# Reshaping a Minibinder against a Bacterial RNA-Binding Protein

The target is an RNA-binding protein from Bacteria, and the sequence shown may be only one domain of it.

Target sequence: MRVDLLLKRLCILKSRTLAREACDRGKVFLNDKPARGSATVRSGDTIRLELGPRTLEIKTLMIPQGAVAKKNAPDYYDVIRDEREELD

Starting binder sequence: MPSRRERRARRELRRDLRRFLRAVERGDVDALGEIFRIEEKAERSLGRPLLEEIRADWYRIAYILLWDDDPDSAESKAALARAKDAIIRRLRRQ

Structure prediction before any mutation:
Amino acid sequence: MRVDLLLKRLCILKSRTLAREACDRGKVFLNDKPARGSATVRSGDTIRLELGPRTLEIKTLMIPQGAVAKKNAPDYYDVIRDEREELD
Amino acid sequence: MPSRRERRARRELRRDLRRFLRAVERGDVDALGEIFRIEEKAERSLGRPLLEEIRADWYRIAYILLWDDDPDSAESKAALARAKDAIIRRLRRQ
Repeated sequence: MRVDLLLKRLCILKSRTLAREACDRGKVFLNDKPARGSATVRSGDTIRLELGPRTLEIKTLMIPQGAVAKKNAPDYYDVIRDEREELD
Repeated sequence: MPSRRERRARRELRRDLRRFLRAVERGDVDALGEIFRIEEKAERSLGRPLLEEIRADWYRIAYILLWDDDPDSAESKAALARAKDAIIRRLRRQ
């Protein structure tokens, strides 16, 4: 599944367009390499997002086969890191 | 003493930030990507001391718009306005 679609389906980013733009700007990493929005994600892959003050890193458990309810989205991945830069 | 090029970039960034936040306020979800463009322009165009002065307020804006579940709350709107005004004030300083 495309990384930009996966980020939208798992409710990690608010839209697929935003996810694609984040990829184009080098803010999204698949297995520690910058990812295009079209990059294919498989189960067990690691995705890191570096957006604003937050670094979020997840490991995919399952690839969704269709729409995913927001309450169920966390079942599809483990959170490896969830860090914020010191700003306050 | 900021250069002529930096002074121009500061004026452009103030205009860009105001335009961006007005578009978001009107519900233009397609405007959210402007976060990345404005950030890159600031990093490319501003000196390190000024970037550090505005970083916290910019990150507050980015967090609310990208990650907050309720960005339309009165608290979030007030926080956005305060952060915008603080950044604009810093970008005006001569």

The structures and outcomes here are all computed, not measured: each effect comes from comparing a structure prediction model's assessments of the interface.

## Helix 4 and the charged side of helix 2

The first design makes one mutation to the starting binder, which serves as the working design until something replaces it. The mutation is Ile88Arg, in helix 4. Predicted binding goes down versus the working design, so Ile88 stays. Neither side chain has a steady contact with the target. The mutation swaps a greasy side chain for a long, positively charged one, but the contacts do not explain why that costs anything. Distance from the target does not make a position free to change.

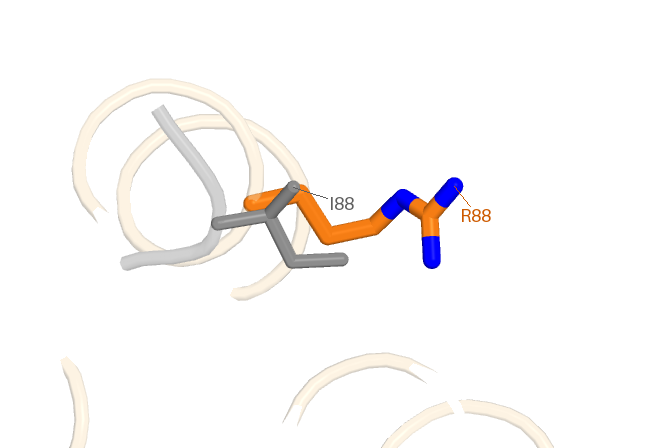
Close-up of Ile88Arg, with the old side chain in gray and the new one in orange; no target residue, which would be blue, is close enough to be drawn. In every panel, a dashed line is a polar contact in that particular model; a bond that most other predictions lack is treated as absent in the text.

The next design carries Glu39Asp, in helix 2 of the binder. With this mutation the interface is predicted to be much less stable, and Glu39 is kept. In the working design, Glu39 forms a salt bridge with Lys27, in a loop of the target. Aspartate has the same negative charge on a shorter side chain, yet the model no longer settles on a binding arrangement it trusts, so the new contacts cannot be read. One plausible reading is that charge alone is not enough here and the reach of glutamate matters too.

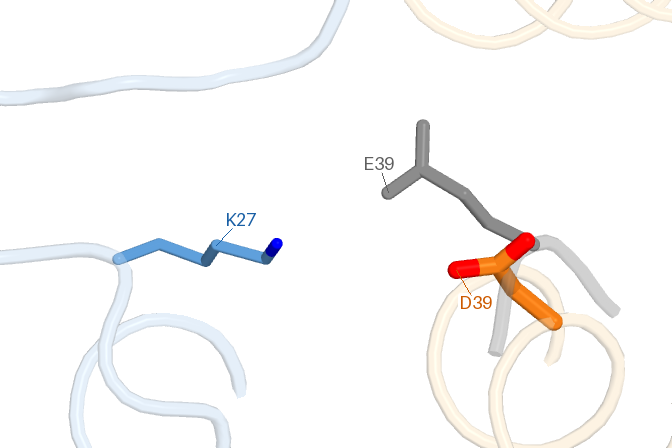
Close-up of Glu39Asp, with target Lys27.

Two positions earlier in the same helix, the following design tests Arg37Phe. Against the target, it likely ranks worse than the working design, and it is dropped. Arg37 has only a glancing contact with target Arg25, another positive residue. Phe37 rests more firmly against Arg25, and nearby Asp30 of the binder gains a hydrogen bond to target Ser15 and a contact with target Thr17. In exchange, the salt bridge between Glu39 and target Lys27 disappears. Losing that charge pair may outweigh the added contacts.

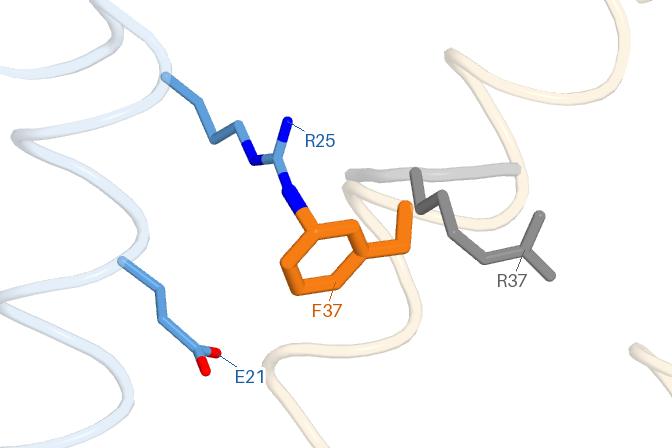
Close-up of Arg37Phe, with target Glu21 and Arg25.

The same position is then given the largest aromatic side chain, as Arg37Trp. Predicted binding is again down versus the working design, which remains the starting binder. Trp37 also lies against target Arg25, and again the Glu39 salt bridge with target Lys27 is lost. Both aromatic replacements therefore follow the same pattern: more contact with Arg25, no charge pair at Lys27, and a worse predicted result. This fits the idea that the charge pair is worth more than the extra aromatic surface.

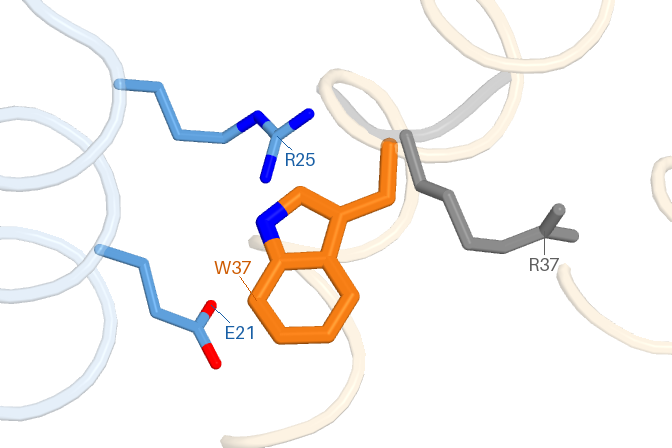
Close-up of Arg37Trp, with target Glu21 and Arg25.

## The target-facing side of helix 3

Attention now moves to helix 3, where one design combines Tyr59Phe with Leu66Tyr. The interface is modelled as far less stable than before, and neither mutation is kept. In the working design, Tyr59 touches Gly52, Pro53, Glu85 and Leu87 of the target, while Leu66 sits against target Leu18 and Leu51. The model gives no trustworthy arrangement for the double mutant, so its contacts say nothing about the cause. Because the two mutations arrive together, this design alone cannot divide the blame.

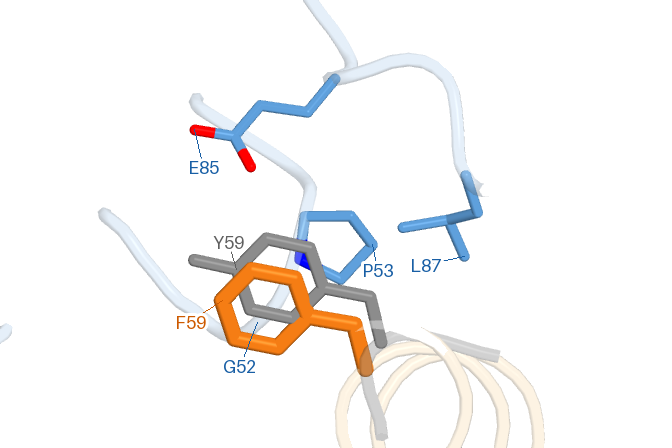
Close-up of Tyr59Phe from the paired design, with target Gly52, Pro53, Glu85 and Leu87.

The next design changes Leu66 by itself, to glutamine: Leu66Gln. It likely ranks worse against the target than the working design, and Leu66 stays. Gln66 makes only slight contact with target Leu13, Lys14, Leu18 and Leu51. Trp67 of the binder gains a hydrogen bond to the backbone of target Ile12, but the salt bridges from Glu39 to target Lys27 and from Arg55 to target Glu85 are both lost, as is Tyr59's contact with Glu85. A likely reason is that a polar side chain is a poor partner for the greasy leucines that Leu66 faces.

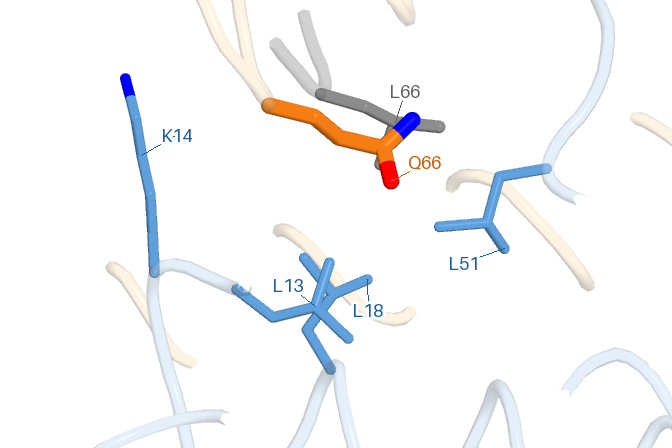
Close-up of Leu66Gln, with target Leu13, Lys14, Leu18 and Leu51.

Tyr59Phe now returns on its own. Predicted binding is about flat versus the working design, and the mutation is not carried forward. Phe59 touches the same target residues as Tyr59 did: Gly52, Pro53, Glu85 and Leu87. The one listed loss is elsewhere, where Phe36 of the binder no longer touches target Lys27. The hydroxyl group that separates tyrosine from phenylalanine seems to matter little here. That also makes Leu66Tyr, alone or through its combination with Phe59, the likelier source of the large drop in the earlier pair.

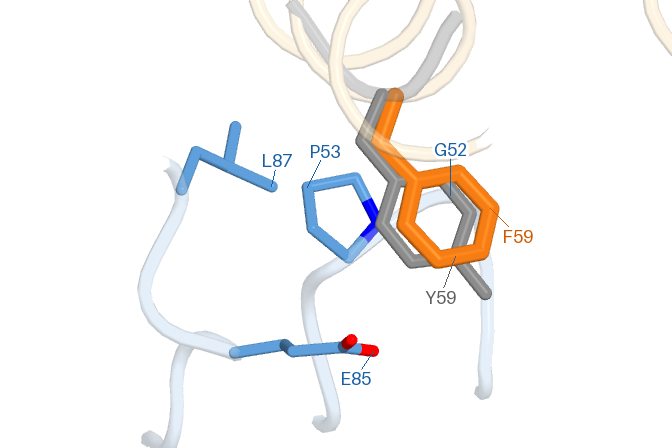
Close-up of Tyr59Phe alone, with target Gly52, Pro53, Glu85 and Leu87.

One helical turn further along, the next design introduces Tyr63Asp. The interface is predicted to be more stable than before, so this becomes the new working design, and Asp63 is carried forward. Tyr63 touches target Pro53 and Arg84 and makes a hydrogen bond to Arg84. Asp63 still touches both residues, but now forms a salt bridge with Arg84. Placing a negative charge beside the positively charged arginine plausibly suits this spot better than a neutral tyrosine does.

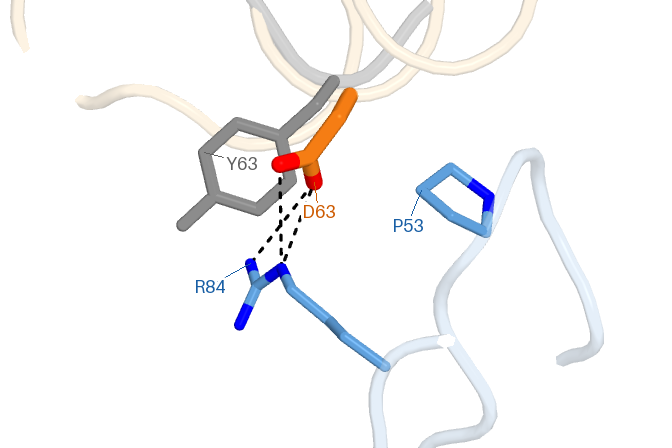
Close-up of Tyr63Asp, with target Pro53 and Arg84.

Another paired design follows, adding Ala56Gln and Leu66Asp to the version with Asp63. It likely ranks far worse than the working design, and both mutations are dropped. Ala56 has only a light contact with target Leu87, while Leu66 sits against target Leu18 and Leu51. Once more the model offers no arrangement reliable enough to read. A negative charge facing two leucines is a plausible problem, in keeping with the poorer prediction for Leu66Gln, but the contribution of Ala56Gln remains unknown.

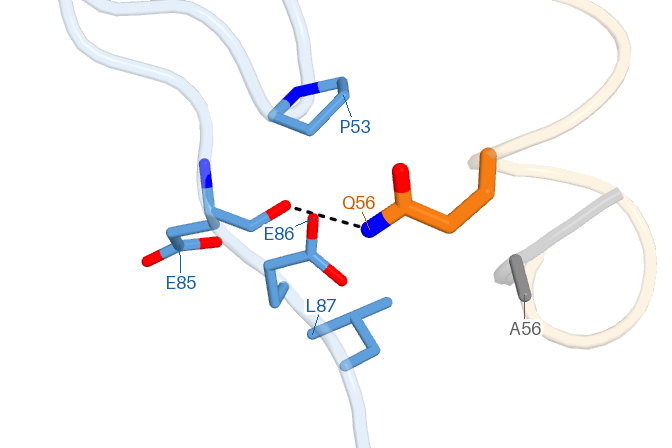
Close-up of Ala56Gln from the paired design, with target Pro53, Glu85, Glu86 and Leu87.

## The loop after helix 3, and the helices on either side of it

The next mutation, Asp68Ser, lies in the loop that follows helix 3. Predicted binding is up versus the working design, so Ser68 joins Asp63 in the new working design. The contacts do not explain the gain. Asp68 has a hydrogen bond from its own backbone to target Lys14, and with Ser68 only a faint contact with that lysine remains. On the listed contacts alone, one might expect a loss.

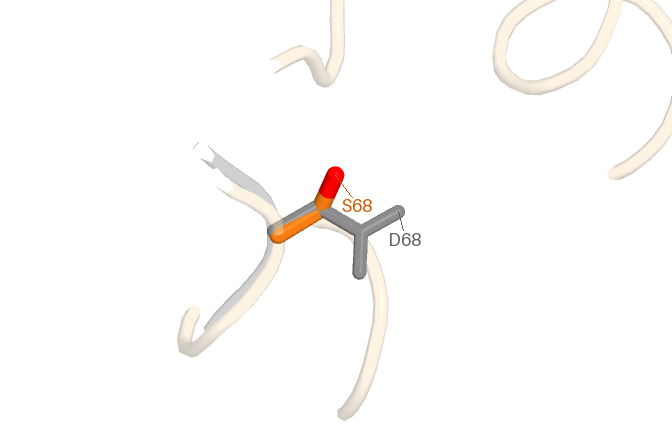
Close-up of Asp68Ser; no target residue is close enough to be drawn.

The design after that pairs Gly33Ala, in helix 2, with Tyr59Gln, in helix 3. The interface is modelled as more stable than before, and both mutations are carried forward. Gly33 has slight contact with target Leu18 and Glu21, whereas Ala33 sits more fully against Glu21. Gln59 keeps Tyr59's contacts with target Gly52, Pro53 and Leu87 but gives up the one with Glu85. Elsewhere on the binder, Asp30 gains a hydrogen bond to target Thr17, and Arg60 gains one to the backbone of target Leu87. Any of these changes might help, but since the mutations come together, neither can be given the credit.

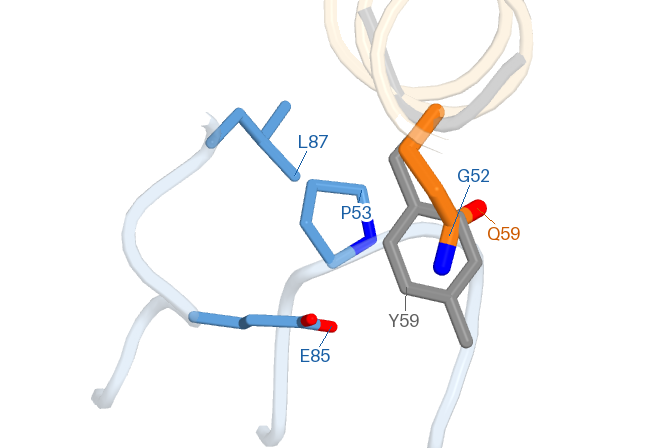
Close-up of Tyr59Gln from the paired design, with target Gly52, Pro53, Glu85 and Leu87.

Near the end of helix 3, the next design tests Trp67Tyr. It likely ranks far worse against the target than the working design, and Trp67 stays. Trp67 lies against target Ile12, Leu13, Leu51, Arg54 and Leu56, and its side chain makes a hydrogen bond to the backbone of Leu51. Tyr67 keeps that hydrogen bond and the contact with Arg54, but loses its hold on the greasy residues. Arg60 of the binder also loses its contacts with target Leu87. The smaller aromatic side chain probably covers too little of this greasy patch, even with the hydrogen bond intact.

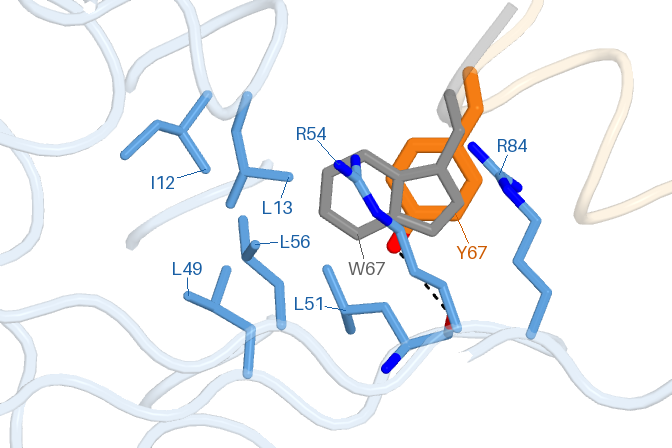
Close-up of Trp67Tyr, with target Ile12, Leu13, Leu49, Leu51, Arg54, Leu56 and Arg84.

Asp30Glu and Arg60His are then tried together. Predicted binding is roughly flat versus the working design, which stays as it was. Glu30 keeps the hydrogen bond to target Thr17. Arg60 has a salt bridge with target Asp88 and both a hydrogen bond and a packing contact with Leu87, while His60 retains only a light touch on Leu87. Either those Arg60 contacts count for little in the prediction, or Glu30 makes up for their loss. The pair cannot show which.

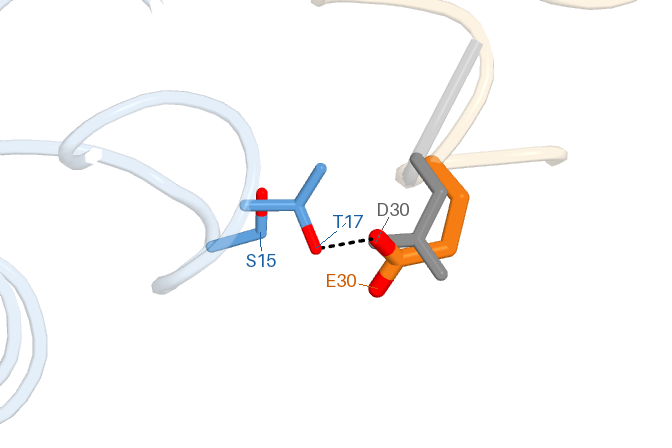
Close-up of Asp30Glu from the paired design, with target Ser15 and Thr17.

## Phe36 and Trp67

In helix 2, the next mutation is Phe36Gln. The interface is predicted to be far less stable than before, and Phe36 is kept. Phe36 spreads across target Leu18, Glu21, Ala22, Arg25, Lys27 and Leu51. Gln36 has a hydrogen bond to Glu21 instead, and the binder sits differently on the target. One polar interaction seems a poor substitute for so much aromatic contact.

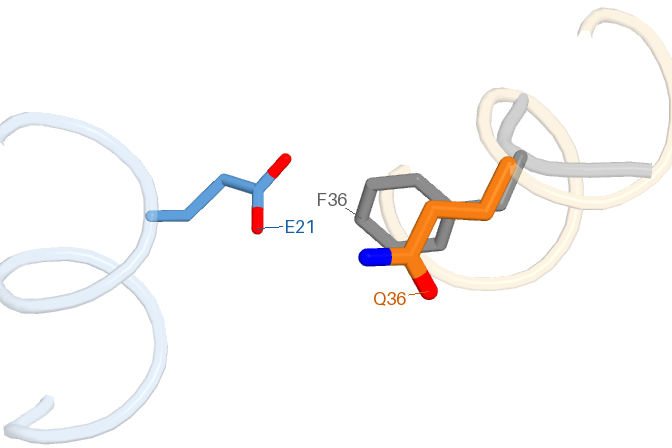
Close-up of Phe36Gln, with the old binder laid onto the new pose and target Glu21 shown.

Position 67 comes up again with Trp67Lys. This design likely ranks far below the working design, and it is dropped. The model finds no dependable arrangement, so the replacement's contacts cannot be read. Lysine would bring a positive charge to a greasy patch that also contains the positively charged target Arg54, which is a plausible reason for the drop.

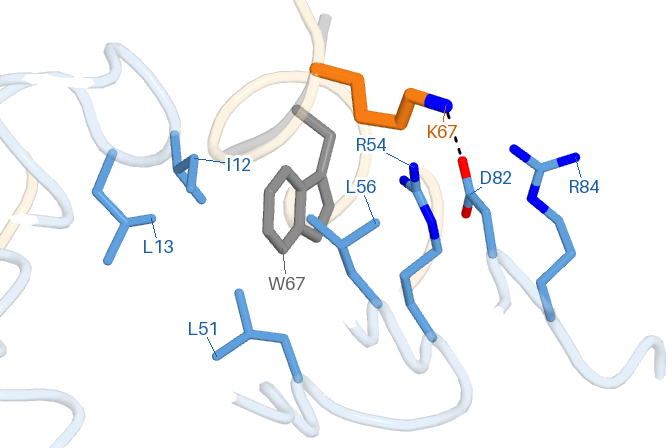
Close-up of Trp67Lys, with target Ile12, Leu13, Leu51, Arg54, Leu56, Asp82 and Arg84.

Position 36 also gets a second test, this time with a greasy replacement: Phe36Met. Predicted binding is far down versus the working design, and Phe36 stays. Met36 still touches target Glu21, Ala22 and Arg25, and its backbone makes a hydrogen bond to Arg25, but contact with Leu18, Lys27 and Leu51 is lost. Leu32 of the binder picks up Leu51 while losing Lys14, and the Asp30 hydrogen bond to Thr17 and the Ala33 contact with Glu21 also go. Being greasy is apparently not enough here; the aromatic ring seems to matter.

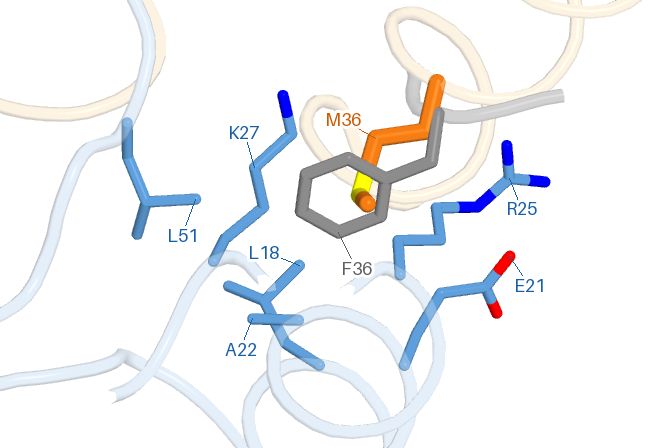
Close-up of Phe36Met, with target Leu18, Glu21, Ala22, Arg25, Lys27 and Leu51.

## The best design and what this target wants

The best design overall carries Gly33Ala, Tyr59Gln, Tyr63Asp and Asp68Ser, and is predicted to bind far better than the starting binder.

Final binder sequence: MPSRRERRARRELRRDLRRFLRAVERGDVDALAEIFRIEEKAERSLGRPLLEEIRADWQRIADILLWSDDPDSAESKAALARAKDAIIRRLRRQ

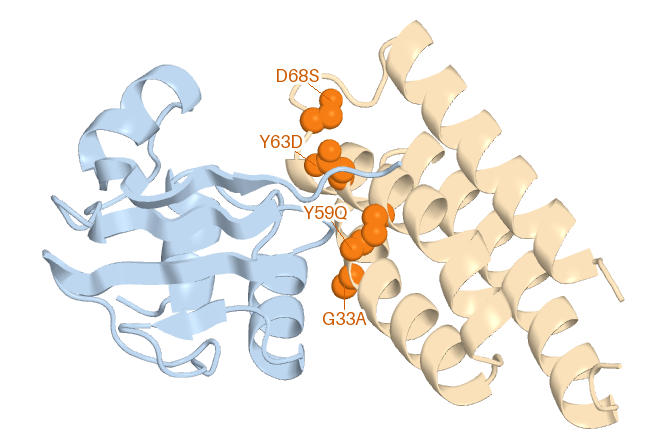
The whole final complex, with the target in pale blue, the binder in pale orange and the side chains that differ from the start as orange spheres.

The predictions favor a greasy core with charge pairs around it. Trp67 and Phe36 carry much of that core: every replacement tried at either position is predicted to be far worse, including smaller, polar, charged and merely greasy ones. Between them, position 66 favors leucine. Glutamine there is predicted to be worse, and the designs with tyrosine or aspartate do far worse, though each of those also carries a second mutation.

Around this core, side chains should answer the target's charges. Aspartate at position 63 suits target Arg84, and glutamate at position 39 suits Lys27, where the shorter aspartate is not an adequate stand-in. Large aromatics at position 37 are best avoided, since both that were tried coincide with the loss of the Glu39 pair. The final model also has salt bridges from Glu40 to target Arg25, Arg55 to Glu85 and Asp69 to Lys70. None of these binder residues was mutated, so keeping them is caution, not a tested rule.

Other positions look more forgiving. Position 59 accepts phenylalanine with little change, and glutamine as part of a favorable pair with Ala33. Asp30 and Arg60 can change together at little predicted cost. Serine at position 68 is favored and arginine at position 88 is not, but the contacts explain neither, so both are observations about this binder and not general rules.